Side-chain replacements in a minibinder against HxsD

The target is the His-Xaa-Ser system protein HxsD from Rhizobium.

Target sequence: MNKTTETEIRFDHSFLIQSLVMPLAAGTYRLTVDEERIEELSFAAYRILAAHLEIPSIETPSLKRQHLQVTRAEIDAALLKDQQAARSPAGEDHLSRERSSS

Starting binder sequence: SRYSHENYALKASVTRRGGNLYVEILPIAPPSEIDFEELYEFLFEAASEFLSERDARELADYIIDNRHELVRGRAFEIRFFLN

This is the structural model for those sequences.
Amino acid sequence: MNKTTETEIRFDHSFLIQSLVMPLAAGTYRLTVDEERIEELSFAAYRILAAHLEIPSIETPSLKRQHLQVTRAEIDAALLKDQQAARSPAGEDHLSRERSSS
Amino acid sequence: SRYSHENYALKASVTRRGGNLYVEILPIAPPSEIDFEELYEFLFEAASEFLSERDARELADYIIDNRHELVRGRAFEIRFFLN
Repeated sequence: MNKTTETEIRFDHSFLIQSLVMPLAAGTYRLTVDEERIEELSFAAYRILAAHLEIPSIETPSLKRQHLQVTRAEIDAALLKDQQAARSPAGEDHLSRERSSS
Repeated sequence: SRYSHENYALKASVTRRGGNLYVEILPIAPPSEIDFEELYEFLFEAASEFLSERDARELADYIIDNRHELVRGRAFEIRFFLN
């Protein structure tokens, strides 16, 4: 049985995916994933048939929208990188804005 | 965690991301150059880090049983939930 899932994914920073030469702007993007259950396995597993990222972001007005073929793995990797690049990085505290002045 | 196997014929990885495990296999070279015994061993060992040995064997068996798709140049991208 095939299933299609549409989700919205948010990037807080510009990001690159392998199929593009140029980074995409920060924003919220629609991701469509088509999956098929693998009936031969005794546990729940799904084969990903296709994933498409709609560009530009939902916030960007555009008369033309493209559906970029991507892998789920590269989107998840880009999201992890985006989370690690948050404006208040963990481990670097705001208490040292003046650099060890205390 | 991420486990990868790459040579001139294919790229393969097993990656845990949150509550999911992802298995990716991308054929690169002509089918006669794919070493399916080596691929099986990688898949079994990598999946065993996250699954029971029985489930890891089932996954590796499934991929090898369907190797004709890799021979045709089609990738595998498989997601399943970890409990």

All structures and effects described here come from computation, and none has been measured in an experiment.

Problem: Each step is compared with the reference, the best design so far, which is initially the starting binder. What does I78V+R79M do in the binder's fourth strand?

Solution: The pair is predicted to be tolerated, with no gain, so the reference stays. V78 touches target I38 as isoleucine does. M79 keeps the backbone hydrogen bond to target Y46 and loses the salt bridge to E35, but it also removes a positive charge near target K3 and packs against I48 and R72. These effects may cancel.

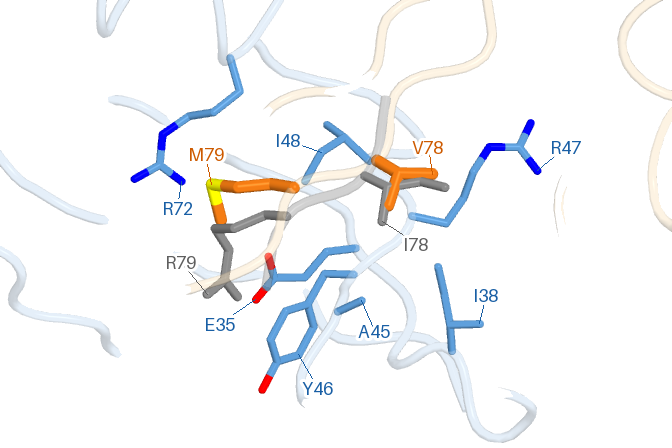
I78V+R79M near target E35, I38, Y46, I48 and R72, with old side chains gray, new ones orange and target residues blue. Only one of the repeated predictions is pictured each time, with dashes for its possible hydrogen bonds; only those that persist from model to model count as bonds in the text.

Problem: What happens with D55V+F76D, which removes a charge from the second helix and adds one to the fourth strand?

Solution: Predicted binding is about the same, and neither replacement is kept. V55 still rests on target F43. At binder position 76, a salt bridge to target R47 replaces aromatic packing, while binder Y62 gains a hydrogen bond to the same arginine. R47 seems to accept either a ring or a carboxylate.

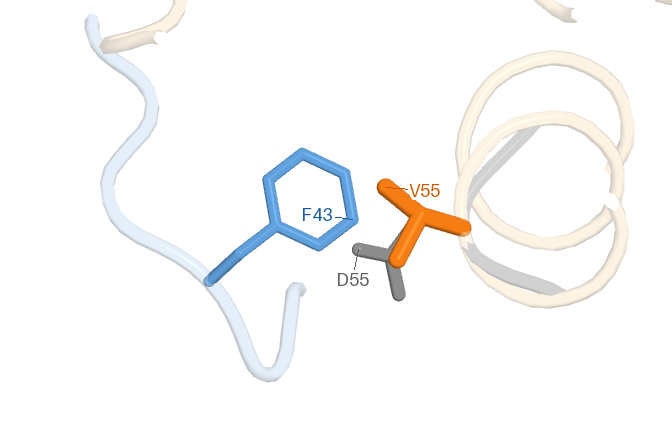
D55V beside target F43, with the old binder laid onto the new pose.

Problem: How does the fourth strand respond to the charge reversal E77K?

Solution: Affinity is expected to hold steady, leaving the reference in place. Lysine retains the backbone pairing with target I48 but gives up glutamate's packing on I48, T71 and R72 and its hydrogen bonds to the backbone of R72 and A73. The contacts do not explain why these losses cost so little.

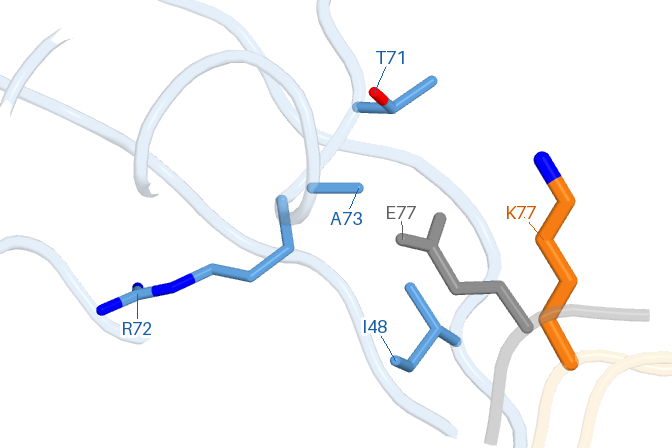
E77K with target I48, T71, R72 and A73.

Problem: Does moving a side-chain branch with I78L matter?

Solution: The replacement is predicted to be neutral and is set aside. Leucine maintains the contact with target I38 and also reaches R47. The hydrophobic contact that both isomers provide may be all this site needs.

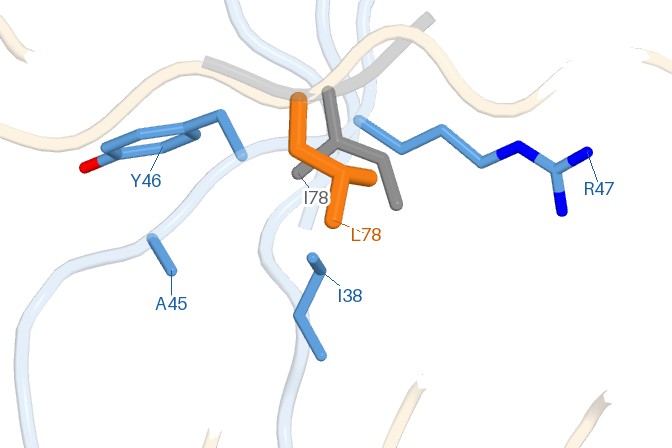
I78L near target I38 and R47.

Problem: What comes of H5F+D55N, in the first strand and second helix?

Solution: The complex is predicted to be about as stable as before, so the reference stands. Binder position 5 has no consistent target contact with either side chain. N55, similar to aspartate in shape but uncharged, stays against target F43, and binder L51 joins it. The charge at 55 appears dispensable.

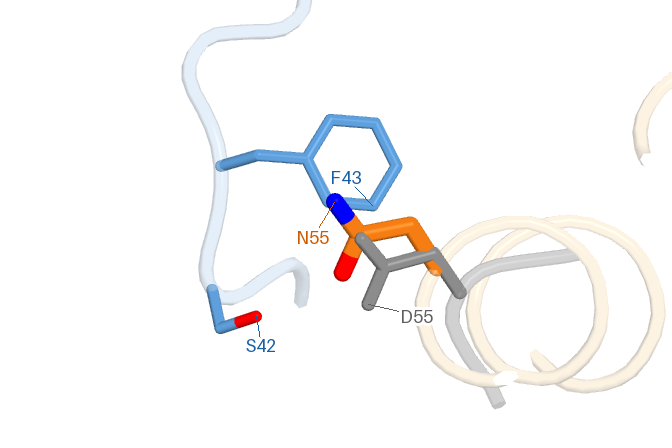
D55N next to target S42 and F43.

Problem: What is the effect of F80V, which removes a ring from the fourth strand?

Solution: It is predicted to stabilize the complex, and this design becomes the reference. Phenylalanine touches target F43 and A45, whereas valine touches only F43. Its neighbors gain, however: binder F81 forms a backbone hydrogen bond with target A44, binder R79 packs against target Y46, and binder E58 meets target F43. A smaller, beta-branched residue suits a strand and plausibly lets the two backbones pair over a longer stretch.

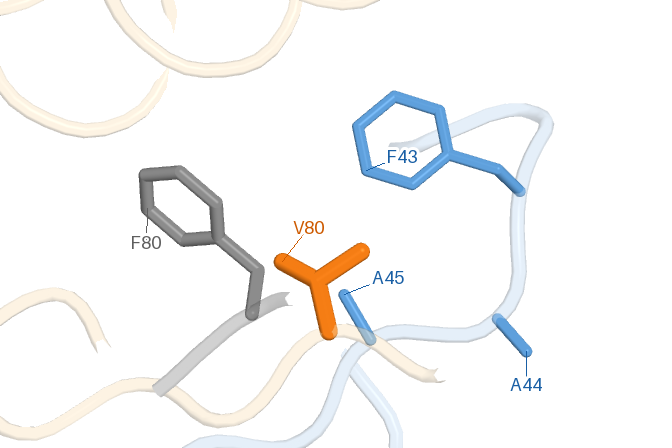
F80V with target F43, A44 and A45.

Problem: With V80 in place, how does the neighboring replacement F81E fare?

Solution: It is predicted to be tolerated without benefit and is not adopted. Glutamate preserves the backbone bond to target A44, packs against A44 and Y46, and forms a salt bridge with target K3. The cost of drawing charged groups away from water may offset these additions, as may the lost hydrogen bond between binder A75 and target R47.

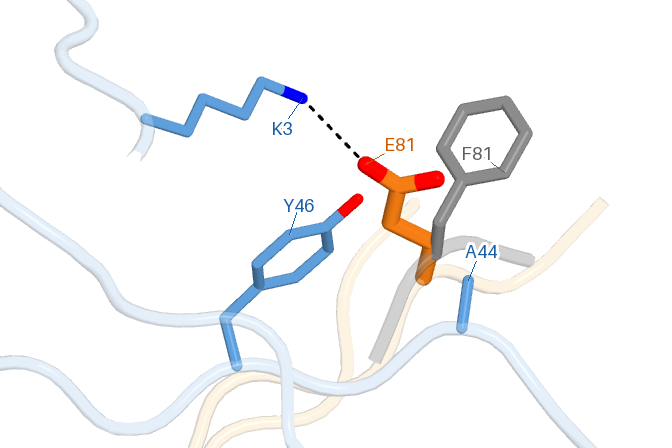
F81E among target K3, A44 and Y46.

Problem: What if E77W+F81W puts two tryptophans on the fourth strand?

Solution: Expected affinity hardly moves, and the reference is unchanged. Both backbone pairings survive. W77 spreads over target I48, A51, T71 and R72 but lacks glutamate's hydrogen bond to the R72 backbone, while W81 leans on target A44. Broader packing may simply compensate for the lost polar contact.

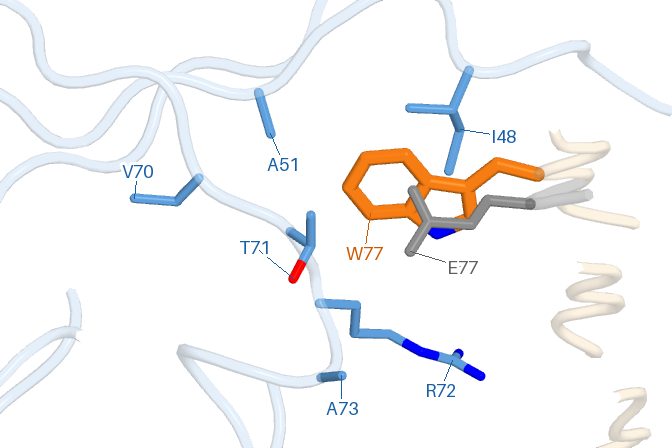
E77W near target I48, A51, T71 and R72.

Problem: How does E58Y in the second helix affect the design?

Solution: It is predicted neither to boost nor to diminish binding, so E58 stays. Tyrosine trades the hydrogen bonds to target S42 and contact with F43 for packing on I38, E40 and L41. The binder shifts, bringing its D55 to the backbone of target S42 and its L51 to target F43, which may fill the roles E58 leaves vacant.

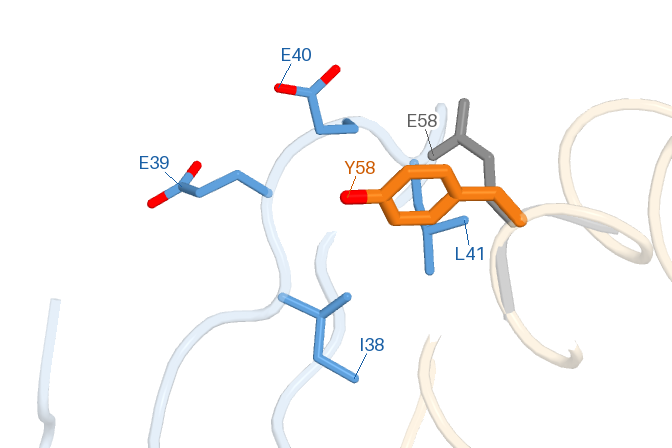
E58Y near target I38, E40 and L41, with the old binder laid onto the new pose.

Problem: What about E58D, which keeps the charge but shortens the side chain?

Solution: The predicted effect is negligible, and the replacement is dropped. Aspartate loses the hydrogen bonds to target S42 and only grazes L41 and F43. This suggests that the bonds add little, perhaps because water can satisfy the same groups.

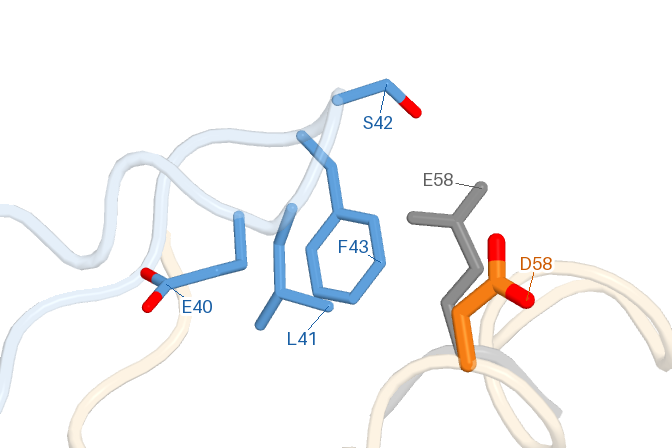
E58D beside target E40, L41, S42 and F43.

Problem: What follows from reversing a fourth-strand charge with R79E?

Solution: The reversal is predicted to be tolerated, though it does not displace the reference. Arginine forms a salt bridge with target E35 while lying near the like-charged K3. Glutamate escapes that repulsion but faces one from E35. The backbone bond to target Y46 persists, as with methionine, and may matter more than the side chain.

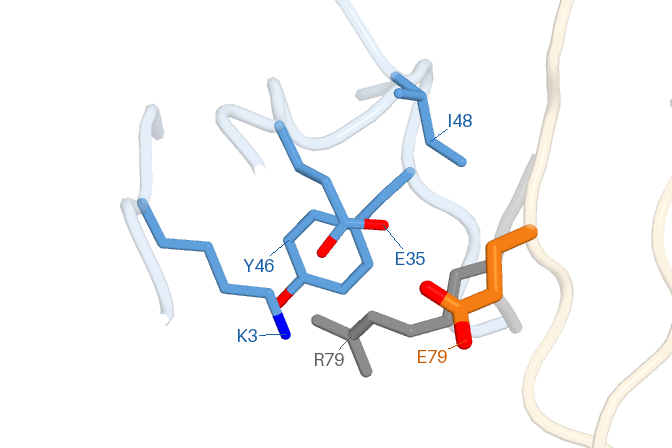
R79E with target K3, E35, Y46 and I48.

Problem: How does a small hydrophobic residue perform in E77V?

Solution: Modelled stability is much the same, and E77 remains. Valine keeps both the backbone pairing and the packing with target I48 but lets go of R72. As with lysine and tryptophan, the main-chain bond is the constant feature and probably the important one.

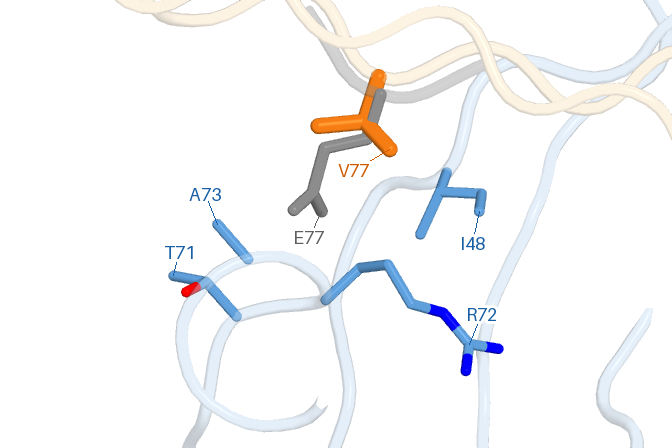
E77V near target I48 and R72.

Problem: What does R17K+Y62M do in the second strand and second helix?

Solution: The pair is expected to leave affinity where it is and is not carried forward. K17 reproduces arginine's salt bridge with target D76 and its proximity to the positive R72. M62 covers target I38, E40 and L41 just as tyrosine does, so a flexible nonpolar chain seems able to stand in for the ring.

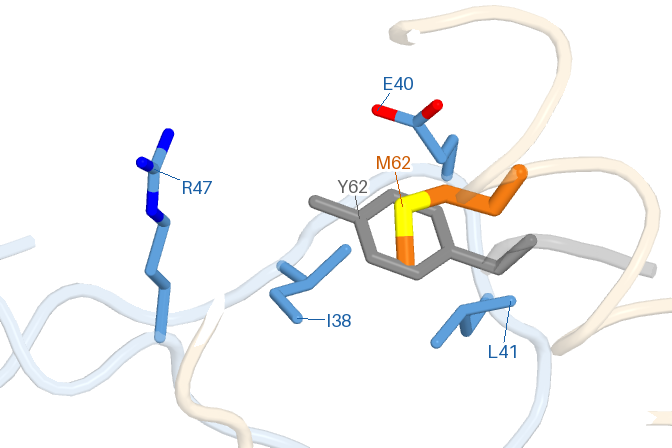
Y62M with target I38, E40, L41 and R47.

Problem: And if the same lysine accompanies a charge reversal, in R17K+E58R?

Solution: Predicted binding again matches the reference, which is retained. K17 still pairs with target D76. R58 loses the contacts with target S42 and F43 and merely brushes L41. Together with tyrosine and aspartate, it points to a permissive site at binder position 58.

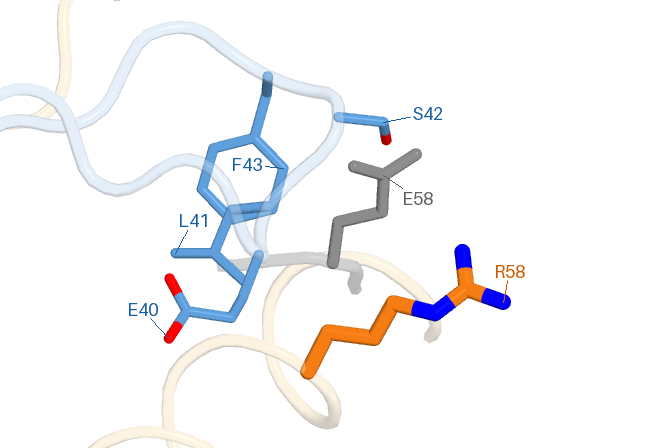
E58R beside target L41, S42 and F43.

Problem: How does the fourth strand take an unbranched side chain with I78M?

Solution: Methionine is predicted to be tolerated but offers no reason to switch. It holds the contact with target I38 and extends to R47, while binder A75 loses its backbone hydrogen bond to that arginine. The exchange appears roughly even.

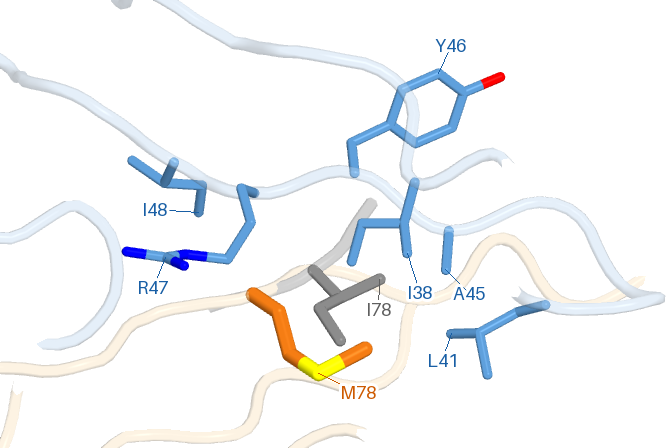
I78M near target I38, L41 and R47.

Problem: Does an aromatic ring at the same position, I78F, make a difference?

Solution: No real change in affinity is expected, so isoleucine stays. Phenylalanine lies against target I38 and R47, as leucine and methionine do. Every residue tried at binder position 78 is hydrophobic and reaches I38, and the extra reach to R47 seems to add little.

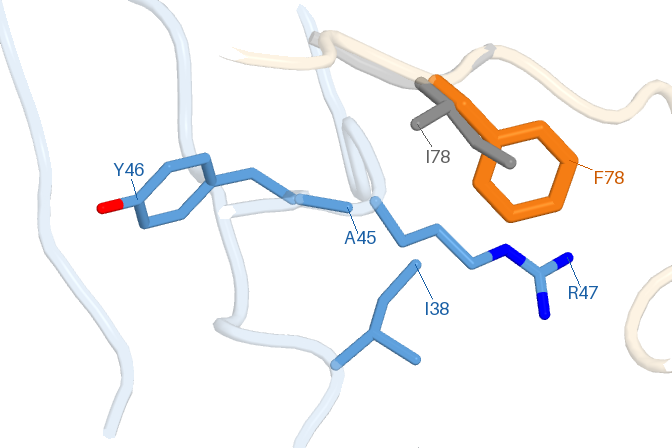
I78F with target I38, A45, Y46 and R47.

Problem: What results from F76Y+F81E, at opposite ends of the fourth strand?

Solution: The combination is predicted to boost binding, and both replacements enter the reference. Y76 rests on target R47 as phenylalanine does. E81 keeps the backbone bond to target A44, adds packing on A44 and Y46, and forms a salt bridge with K3. Binder A75 swaps its bond to target R47 for contact with T71, while binder E58 and R79 reach target L41 and I48, respectively. Because F81E alone is neutral in the predictions, the tyrosine probably contributes, but whether it needs E81 is untested.

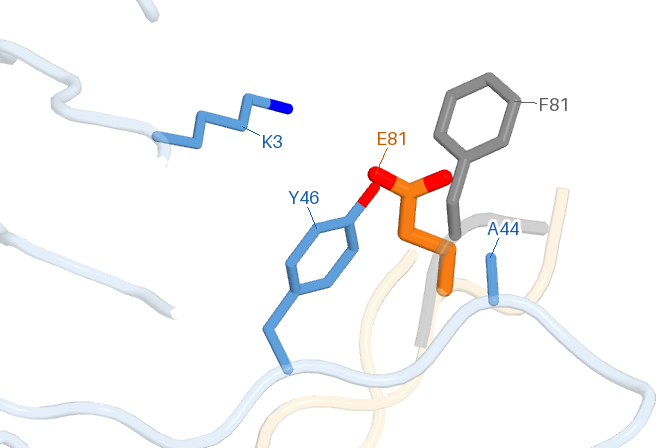
F81E beside target K3, A44 and Y46.

Problem: What happens when E24S shortens a side chain in the third strand?

Solution: The replacement is expected to enhance affinity and joins the reference. Glutamate packs against target A73 and hydrogen bonds to its backbone, whereas serine scarcely reaches it. Binder R17 also gains contact with target L79. These contacts do not fully explain the result. One possibility is that serine relieves a crowding of negative charge, since binder E77 also binds the backbone of target A73.

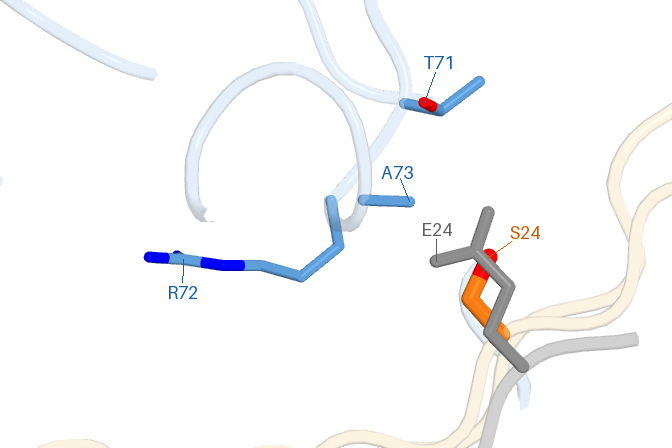
E24S near target T71, R72 and A73.

Problem: How does the design fare with D55F+E77W, which replaces acids with aromatics in the second helix and fourth strand?

Solution: The pair is predicted to destabilize the complex severely and is rejected. F55 still meets target F43. W77 keeps the backbone pairing with target I48 and packs on I48, T71, R72 and A73, but the hydrogen bonds to the R72 and A73 backbone disappear. Binder R17 and E58 also lose touch with target L79 and L41, respectively. The added bulk may spoil the fit, yet neither replacement can be blamed alone: D55F is never tried separately, and E77W is tolerated alongside F81W in an earlier reference.

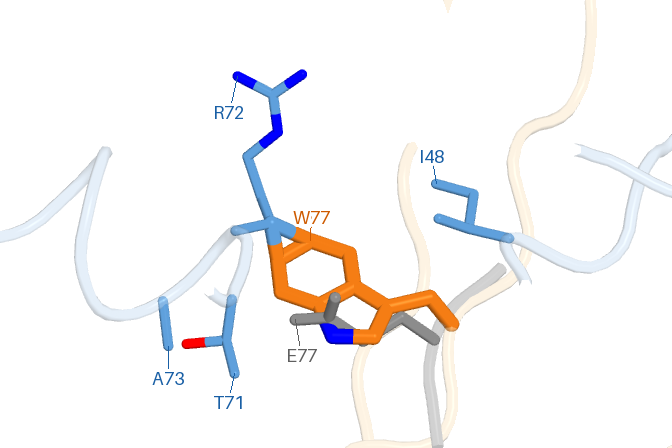
E77W with target I48, T71, R72 and A73.

The best design overall carries E24S+F76Y+F80V+F81E. It ranks far above the start in predicted binding, and its interface is modelled with confidence.

Final binder sequence: SRYSHENYALKASVTRRGGNLYVSILPIAPPSEIDFEELYEFLFEAASEFLSERDARELADYIIDNRHELVRGRAYEIRVELN

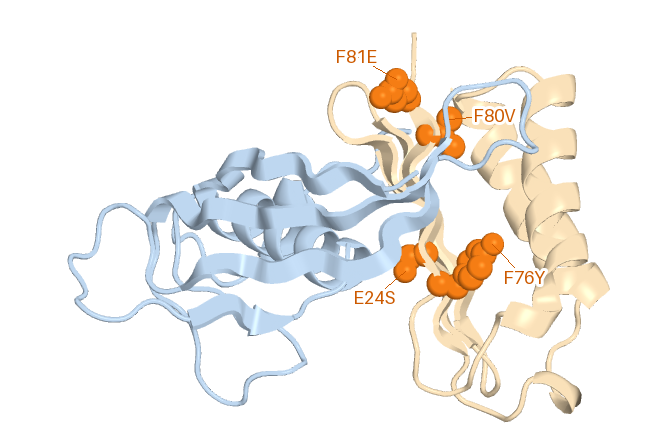
The whole final complex, with the target pale blue, the binder pale orange and side chains that differ from the start as orange spheres.

Against HxsD, the predictions favor a binder strand that pairs with the target's backbone, joining binder positions 77, 79 and 81 to target I48, Y46 and A44. Valine is preferred to phenylalanine at 80, apparently because it lets that pairing extend. Tyrosine at 76, against target R47, and glutamate at 81, against target A44 and Y46, are favored together. Position 78 accepts hydrophobic side chains of varied size against target I38, and positions 77 and 79 each tolerate either charge.

Around that strand, the favored design covers the target's I38 to F43 loop with binder positions 55, 58 and 62. Modest side chains fit at 55, tyrosine or methionine serves at 62, and 58 is forgiving. A positive residue at binder position 17 pairs with target D76, binder E69 pairs with target R47, and serine is preferred to glutamate at binder position 24. The predictions argue against combining bulky aromatics at 55 and 77, and they give little reward for enlarging a side chain merely to touch more of the target.